Q: A proline sits where a loop turns into a helix on the Toprim domain of RecR, a recombination protein from Pseudomonas aeruginosa. How does this 63-residue minibinder meet the surface around it?

Target: SLLCVVEGPLDVFAVEQTGYRGRYFVLKGHLSPLDGLGPEAIGIPELEARIRDGAFSEVILATNPTVEGEATAHYIAQLLAGRGLTLSRIAHGVP

Starting binder: MPTPRAAIKIRNFIKKFISMANEFKAFKAAVAGADGGVRDRLVKAKRREMRGEFKVAVEVLLQ

The predicted pose of the binder on its target:
Amino acid sequence: SLLCVVEGPLDVFAVEQTGYRGRYFVLKGHLSPLDGLGPEAIGIPELEARIRDGAFSEVILATNPTVEGEATAHYIAQLLAGRGLTLSRIAHGVP
Amino acid sequence: MPTPRAAIKIRNFIKKFISMANEFKAFKAAVAGADGGVRDRLVKAKRREMRGEFKVAVEVLLQ
């Protein structure tokens, strides 16, 4: 099954516009050293636990097309590397 | 359980992340006594500079 990772609740709305019908994990924002938002603050340990406990085959990293969104996506990709998951990246700022 | 290479990339990224957070905090403290308009402009400029530095750190994580 598929898990789509977004930065906040309103981003679910944006991804649904693409026709995606899978499940979501909603982070509490994005990585930002200047705002003091590290991995724990935005819920990455909770995401990792969800993936460890779930039966997902693919994780879609749908954070925003910003420096912070790319940082968040790439950090999660490195964290999940080597787990037999298909990892993909989409930018949902379009549509 | 990231791979050994991914673990190194994560560790280096987190070190840089913490360093940037501390640098910005120290900068804000250093300019705290400035006139409010000047302080805001200095903080904004520093944030823009360090956001560029963060972009580079993210590009390194990509490699």
């Amino acid at each position: 099954s598929l898990l789509c990772v977004v930065e906040g609740p309103l981003d679910v709305f944006a991804v649904e516009q693409t026709g995606y019908r899978g499940r979501y994990f909603v982070l509490k924002g994005h990585l930002s050293p200047l705002d003091g938002l590290g991995p724990e603050a935005i819920g990455i340990p909770e995401l990792e636990a969800r993936i460890r406990d779930g039966a997902f085959s693919e994780v879609i990293l749908a954070t925003n097309p910003t420096v912070e969104g790319e940082a968040t996506a790439h950090y999660i990709a490195q964290l999940l590397a080597g787990r037999g998951l298909t990892l993909s990246r989409i930018a949902h700022g379009v549509p | 359980m990231p791979t050994p290479r991914a673990a190194i990339k994560i560790r280096n990224f987190i070190k840089k992340f913490i360093s940037m957070a501390n640098e910005f905090k120290a900068f804000k403290a250093a300019v705290a006594g400035a006139d409010g308009g000047v302080r805001d402009r200095l903080v904004k400029a520093k944030r823009r500079e360090m956001r560029g530095e963060f972009k580079v750190a993210v590009e390194v994580l990509l490699q």

A: All structures and binding outcomes here are computed predictions, not measurements. Two binder helices cover that proline, Pro33, its neighbour Leu34, and the target helix running from Val67 to Leu79. Each round mutates the current lead, initially this starting binder, and is compared with it.

Q: Does Ala21→Lys give the target a stronger partner than the current lead?

A: No, the prediction is an equivalent one, so the lead stays. Lysine keeps alanine's contact with target Pro33 and also reaches Gly36, with no evident benefit.

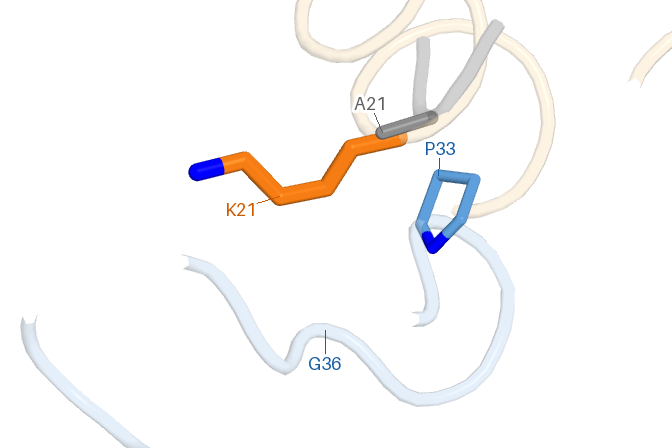
Ala21→Lys beside target Pro33 and Gly36, with the old side chain gray, the new one orange and target residues blue. Here and below, any dashes link polar atoms that lie close in one sampled model; the text follows the consensus of the predictions, so the two can differ.

Q: Could Thr3→Ile, Phe17→Leu and Ala21→Ile together weaken the interaction?

A: Yes, they are predicted to weaken it, and are dropped. Binder Phe17 spans target Leu31, Ser32, Pro33, Leu37 and Gly38, whereas leucine reaches only Leu31 and Pro33. Ile21 adds target Gly36, and Ile3 loses threonine's faint touch on Ala81 and Gly82. The missing ring is a plausible cause, though not isolated.

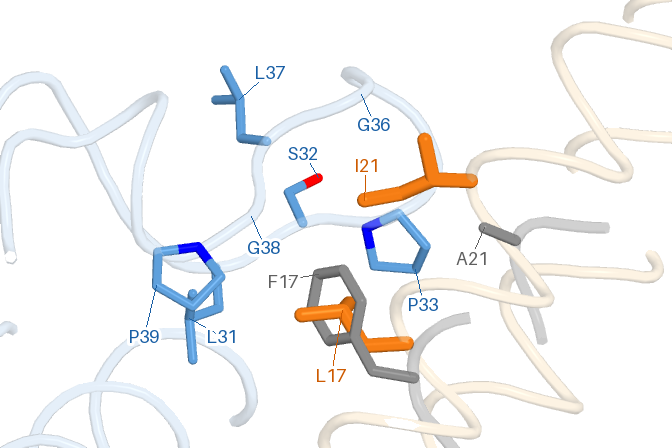
Phe17→Leu and Ala21→Ile near target Leu31, Pro33, Gly36 and Leu37.

Q: Is Met50→Leu tolerated without loss of affinity?

A: Yes, with predicted affinity about unchanged, and the lead keeps methionine. Both side chains rest against target Leu34, which seems content with either hydrophobic partner.

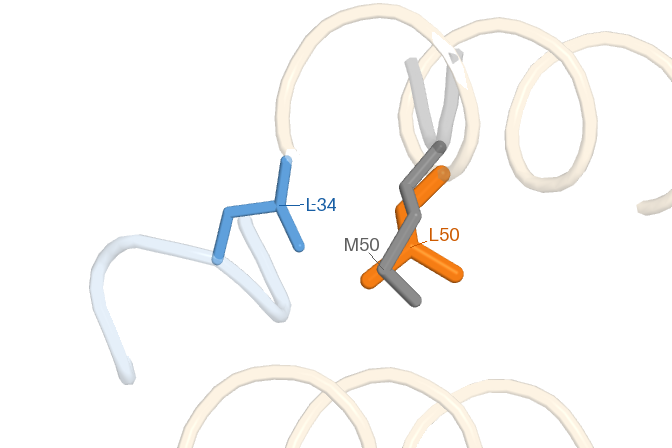
Met50→Leu beside target Leu34.

Q: Do Phe17→Val, Phe24→Met and Leu62→Tyr make the association less stable?

A: Yes, far less stable in the prediction, so none is kept. The binder shifts, and Val17 holds only target Leu31 and Pro33. Met24 extends from target Leu34 to Asp35 and Gly36, while Tyr62 merely grazes Glu70 and His74, where leucine lay against the histidine. Any of the three could contribute.

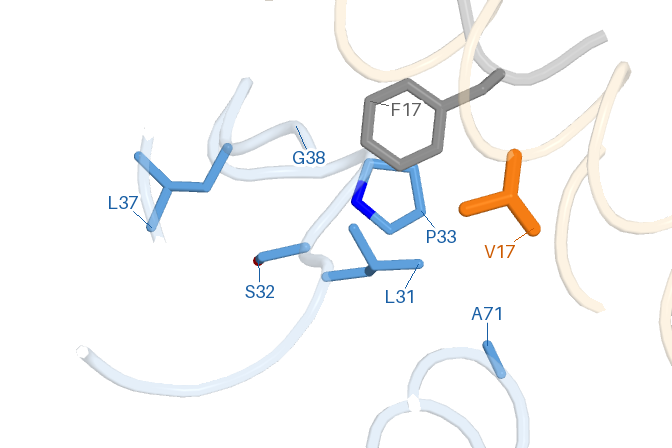
Phe17→Val with target Leu31, Ser32, Pro33, Leu37, Gly38 and Ala71.

Q: Could you check whether Ile18→Tyr gives the target a stronger partner?

A: It does, as modelled, and this becomes the current lead. Isoleucine has no lasting target contact, but the longer tyrosine hydrogen-bonds to target Glu40, whose carboxylate suits a hydroxyl donor. The backbone of binder Leu61 also gains a hydrogen bond to target His74. Either bond may help.

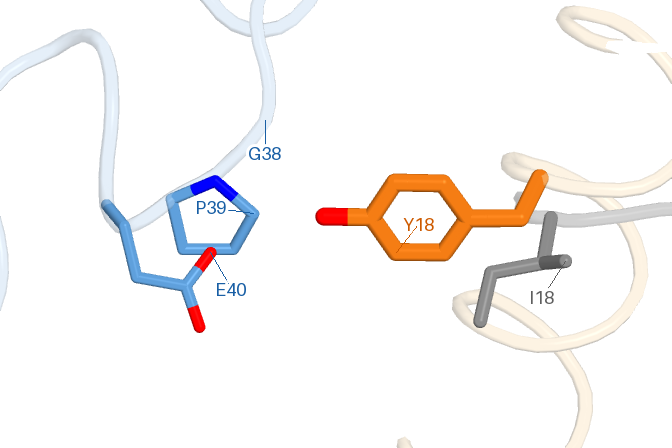
Ile18→Tyr near target Gly38, Pro39 and Glu40.

Q: Could Lys9→Leu weaken the interaction?

A: Unlikely; it is expected to strengthen it, and joins Tyr18 in the lead. Lysine makes no stable contact, and leucine only brushes target Gln78. Along the same helix, binder Ile10, Phe13 and Leu9's more distant neighbour Ile14 regain contacts seen at the start, with target Leu79, Tyr75 and Pro39 respectively. Better seating of this helix may outweigh the losses, which include Tyr18's hydrogen bond.

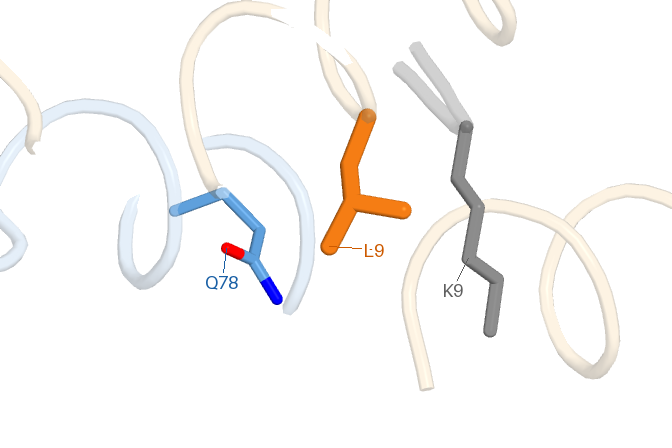
Lys9→Leu beside target Gln78.

Q: Are Phe17→Leu, Phe24→Asn and Leu62→Met tolerated without loss of affinity?

A: No, predicted affinity falls sharply, and the lead stands. The binder can no longer be placed reliably, so its new contacts are unknown. Removing both rings from the target's Pro33 and Leu34 patch is a likely cause, though the change opposite target His74 cannot be excluded.

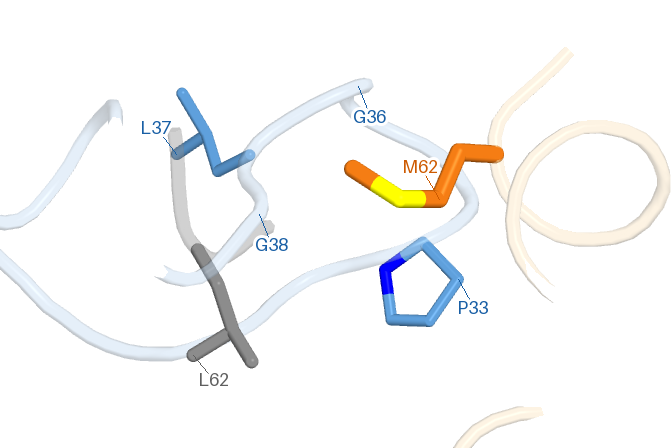
Leu62→Met, with the old binder laid onto the new pose, and target Pro33, Gly36, Leu37 and Gly38.

Q: Does Arg47→Lys make the association less stable?

A: Yes, the modelled association is much less stable, so arginine stays. Lysine still leans on target Leu34 but loses the salt bridge to Asp35. Charge alone seems insufficient: arginine's longer reach and forked guanidinium group probably fit this carboxylate better. The first-helix contacts regained with Leu9 also go, although Tyr18's hydrogen bond returns.

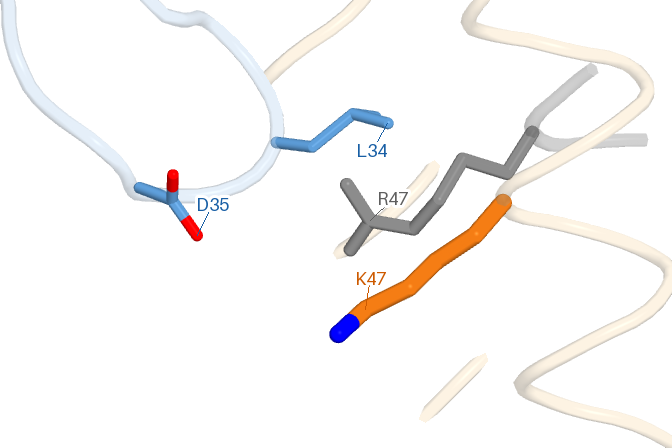
Arg47→Lys beside target Leu34 and Asp35.

Q: Do Met1→Asp, Ile14→Leu and Phe17→Ser make a stronger partner for the target?

A: No, a far weaker one is predicted, and the set is discarded. No trustworthy binding arrangement emerges. In the lead, Met1 skims target Ala81 and Arg83, and Ile14 meets Pro39 and Tyr75. Small, polar serine seems a poor substitute for Phe17's broad ring, but its effect is not separated from the others.

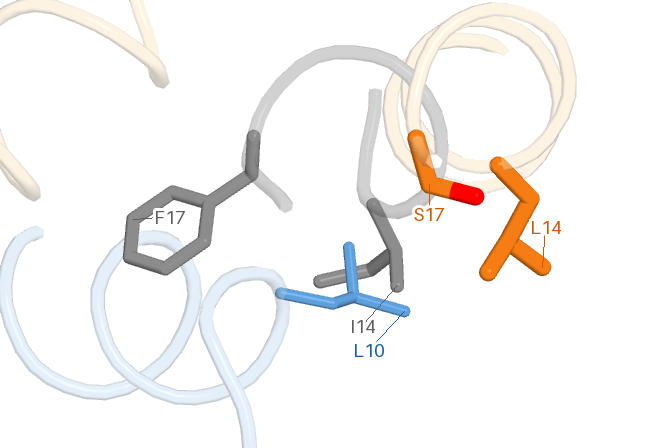
Phe17→Ser and Ile14→Leu, with the old binder laid onto the new pose, and target Leu10.

Q: Could Ile14→Val weaken the interaction?

A: Unlikely; it is expected to stay similar, and the lead is unchanged. The shorter valine loses target Pro39 and scarcely reaches Tyr75. New contacts, from binder Met1 to target Arg83 and binder Val58 to target Glu70, may compensate.

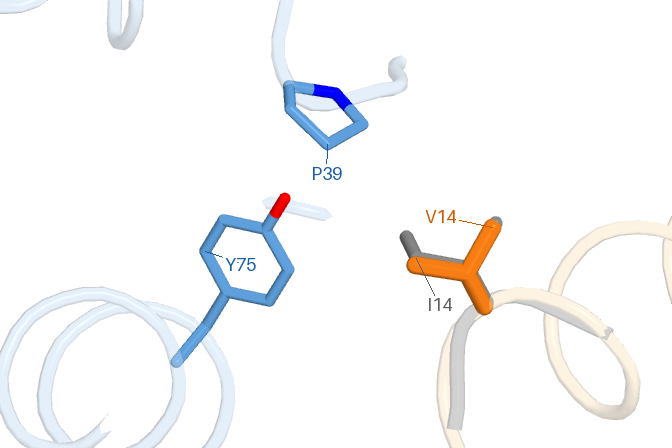
Ile14→Val near target Pro39 and Tyr75.

Q: Can the binder take Ile10→Val, Val58→Gln and Gln63→Thr without losing affinity?

A: Yes, computed affinity holds level, though none is carried forward. Val10 keeps target Tyr75 and Gln78 but gives up Leu79. Gln58 retains target Ala71 and adds a hydrogen bond to His74, which binder Thr63 now touches too. Gains and losses may cancel.

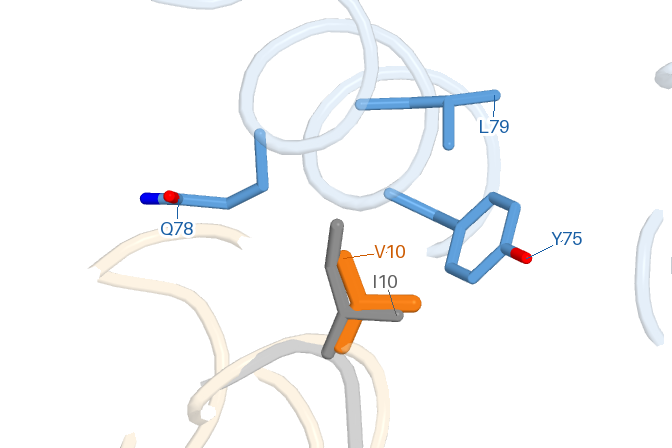
Ile10→Val beside target Tyr75, Gln78 and Leu79.

Q: Does Phe54→Val destabilize the association?

A: Yes, severely in the prediction, so phenylalanine remains. Its ring reaches from the binder's second helix to target Pro33, Val67 and Ala71, linking both halves of the site. With valine there is no dependable placement, which suggests that a small hydrophobic group cannot fill this space.

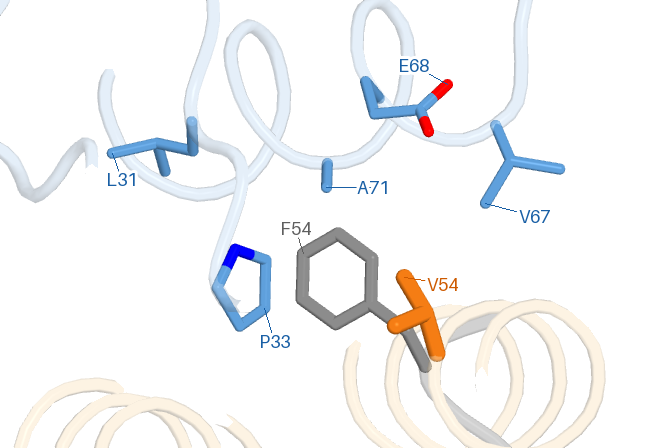
Phe54→Val with target Leu31, Pro33, Val67, Glu68 and Ala71.

Q: Would Ile14→Leu, Met20→Leu and Leu62→Ala give the target a stronger partner?

A: Yes, a stronger one is predicted, and all three enter the current lead. Each keeps its target partners: Pro39 and Tyr75 for Leu14, Pro33 for Leu20, and His74 for Ala62. Binder Phe13 adds target Leu31, and binder Val58 adds target Glu70. The fit may be subtly closer, but no single mutation can take the credit.

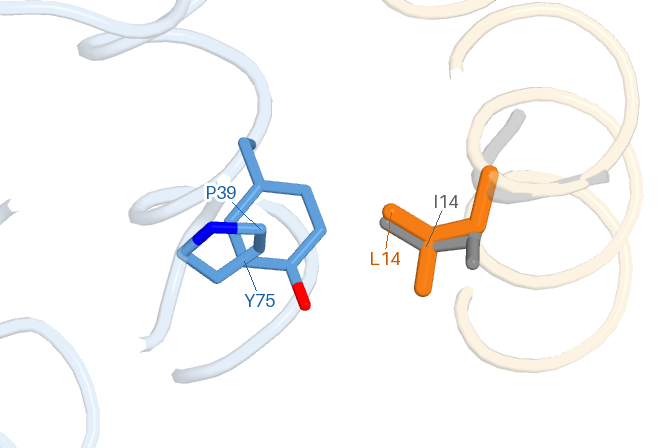
Ile14→Leu near target Pro39 and Tyr75.

Q: Might Met1→Asn, Ala6→Ser and Ala29→Lys weaken the interaction?

A: Probably not; modelled binding is similar, so the lead stays. Ser6 keeps alanine's contact with target Gln78 and adds a hydrogen bond, perhaps only replacing one to water. Asn1 skims the target as methionine does, and binder position 29 has no steady partner either way.

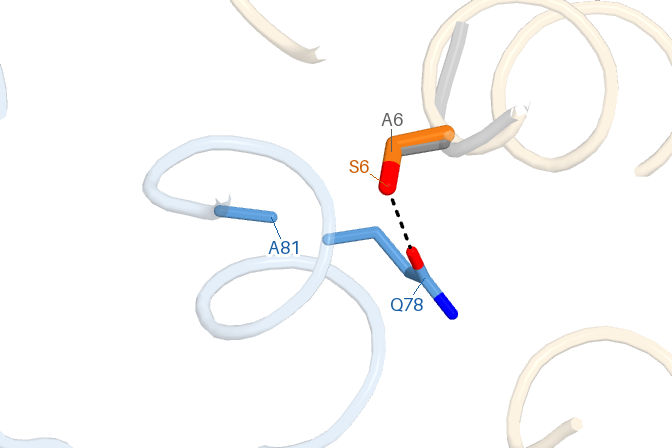
Ala6→Ser near target Gln78 and Ala81.

Q: Are Met1→Ser, Ala21→Gly and Met50→Leu tolerated?

A: Yes, with expected affinity about the same and no change of lead. Ser1 lightly touches target Leu79 as well as Ala81 and Arg83. Gly21, lacking alanine's methyl group, only grazes target Pro33, while Leu50 preserves the contact with Leu34.

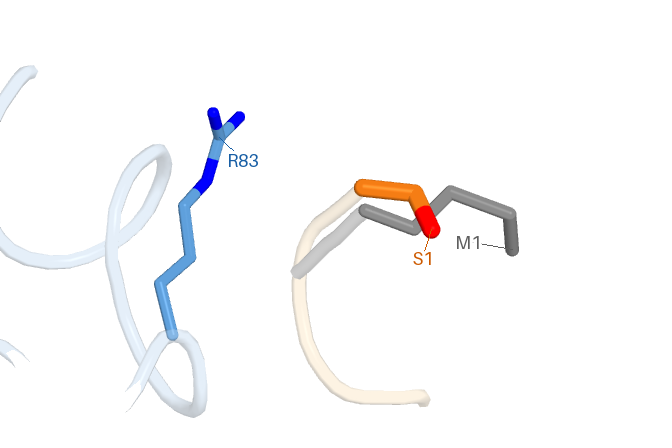
Met1→Ser beside target Arg83.

Q: Do Met1→Asn, Arg5→Lys and Ala21→Lys make the complex less stable?

A: No, computed stability is about the same, and the lead holds. Asn1 settles against target Arg83, Lys21 again adds Gly36, and binder position 5 still lacks a steady contact. Binder Pro2 loses target Leu79. These changes at the rim seem to matter little overall.

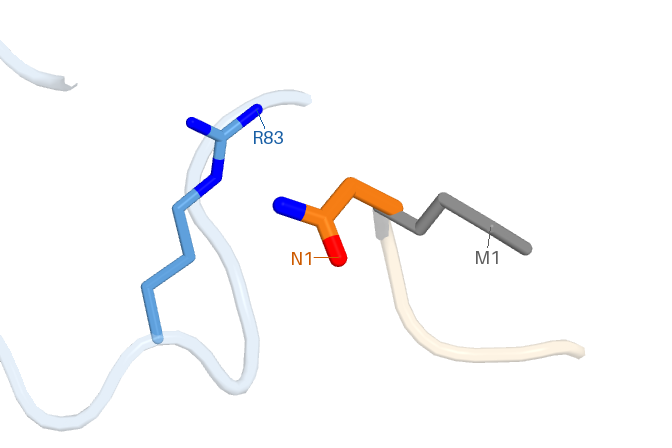
Met1→Asn beside target Arg83.

Q: Does Pro2→Asn offer the target a stronger partner?

A: No, an equivalent one by prediction, so proline is retained. Either residue lies against target Leu79. Binder Thr3 lets go of target Ala81 at no apparent cost, suggesting that this terminal loop contributes little.

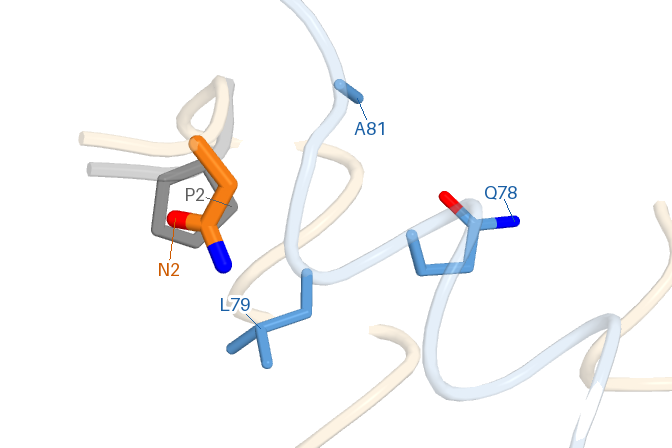
Pro2→Asn near target Gln78, Leu79 and Ala81.

Q: Could Pro2→Ile, Phe13→Trp and Lys55→Phe weaken the interaction?

A: Yes, they are expected to weaken it greatly, and are not adopted. Ile2 keeps target Leu79, Phe55 keeps target Val67, and Trp13 adds target Ala71 to Leu31 and Tyr75. Binder Thr3 and Ala6 lose their contacts, while Leu9 gains target Gln78. These modest changes do not explain so large a drop.

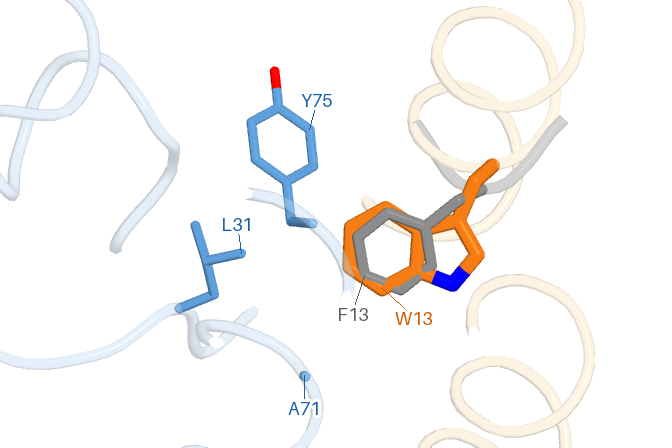
Phe13→Trp with target Leu31, Ala71 and Tyr75.

Q: Is Ile10→Glu tolerated without loss of affinity?

A: No, predicted affinity falls, and isoleucine stays. Glutamate still meets target Tyr75 and even hydrogen-bonds to it, but loses Gln78 and Leu79. Binder Pro2 and Thr3 also lose contacts. The bond probably cannot repay the lost packing and the cost of partly burying a charge.

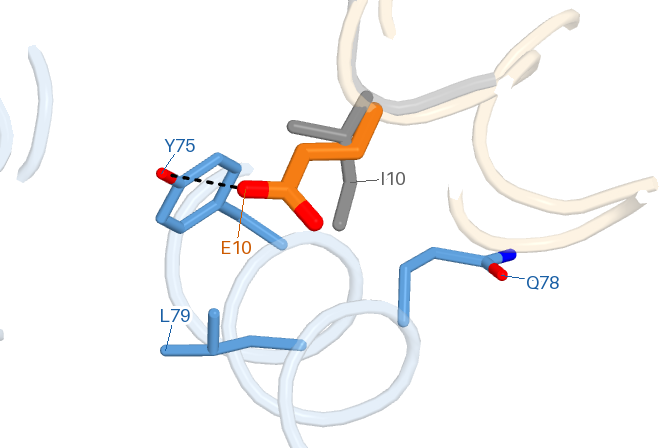
Ile10→Glu beside target Tyr75, Gln78 and Leu79.

Q: Which design ranks highest overall?

A: The one carrying Lys9→Leu, Ile14→Leu, Ile18→Tyr, Met20→Leu and Leu62→Ala. It is predicted to bind far better than the start, with a confidently modelled interface.

Final binder: MPTPRAAILIRNFLKKFYSLANEFKAFKAAVAGADGGVRDRLVKAKRREMRGEFKVAVEVLAQ

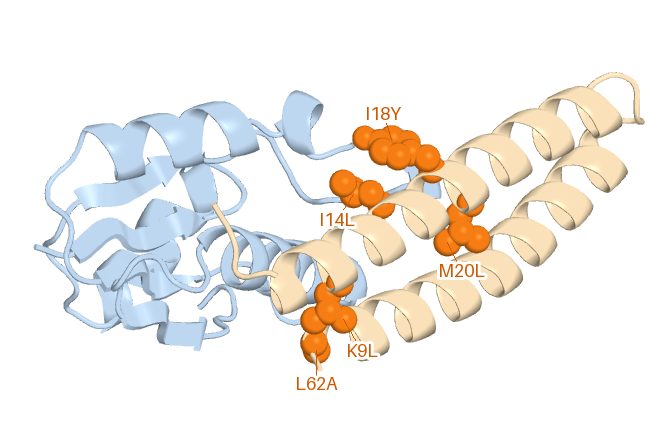
The whole final complex, with the target pale blue, the binder pale orange and side chains that differ from the start as orange spheres.

Q: What does this target want from a binder?

A: The predictions favor aromatic rings around target Pro33 and an arginine facing target Asp35. Single mutations make that case for binder Phe54 and Arg47. Every design replacing binder Phe17 or Phe24 also fares worse, though always with other mutations present.

Around target Tyr75, they favor hydrophobic side chains: binder Ile10, Phe13 and an aliphatic residue at 14. On the same binder helix, Leu9 and Tyr18 each improve predicted binding, although neither holds a steady contact in the final complex. Binder Leu14, Leu20 and Ala62 are supported as a set.

The binder's first two residues and positions 21 and 50 accept some variation. The predictions argue against shrinking the central rings, exchanging Arg47 for lysine, or putting a negative charge at binder position 10, even when it brings a new hydrogen bond.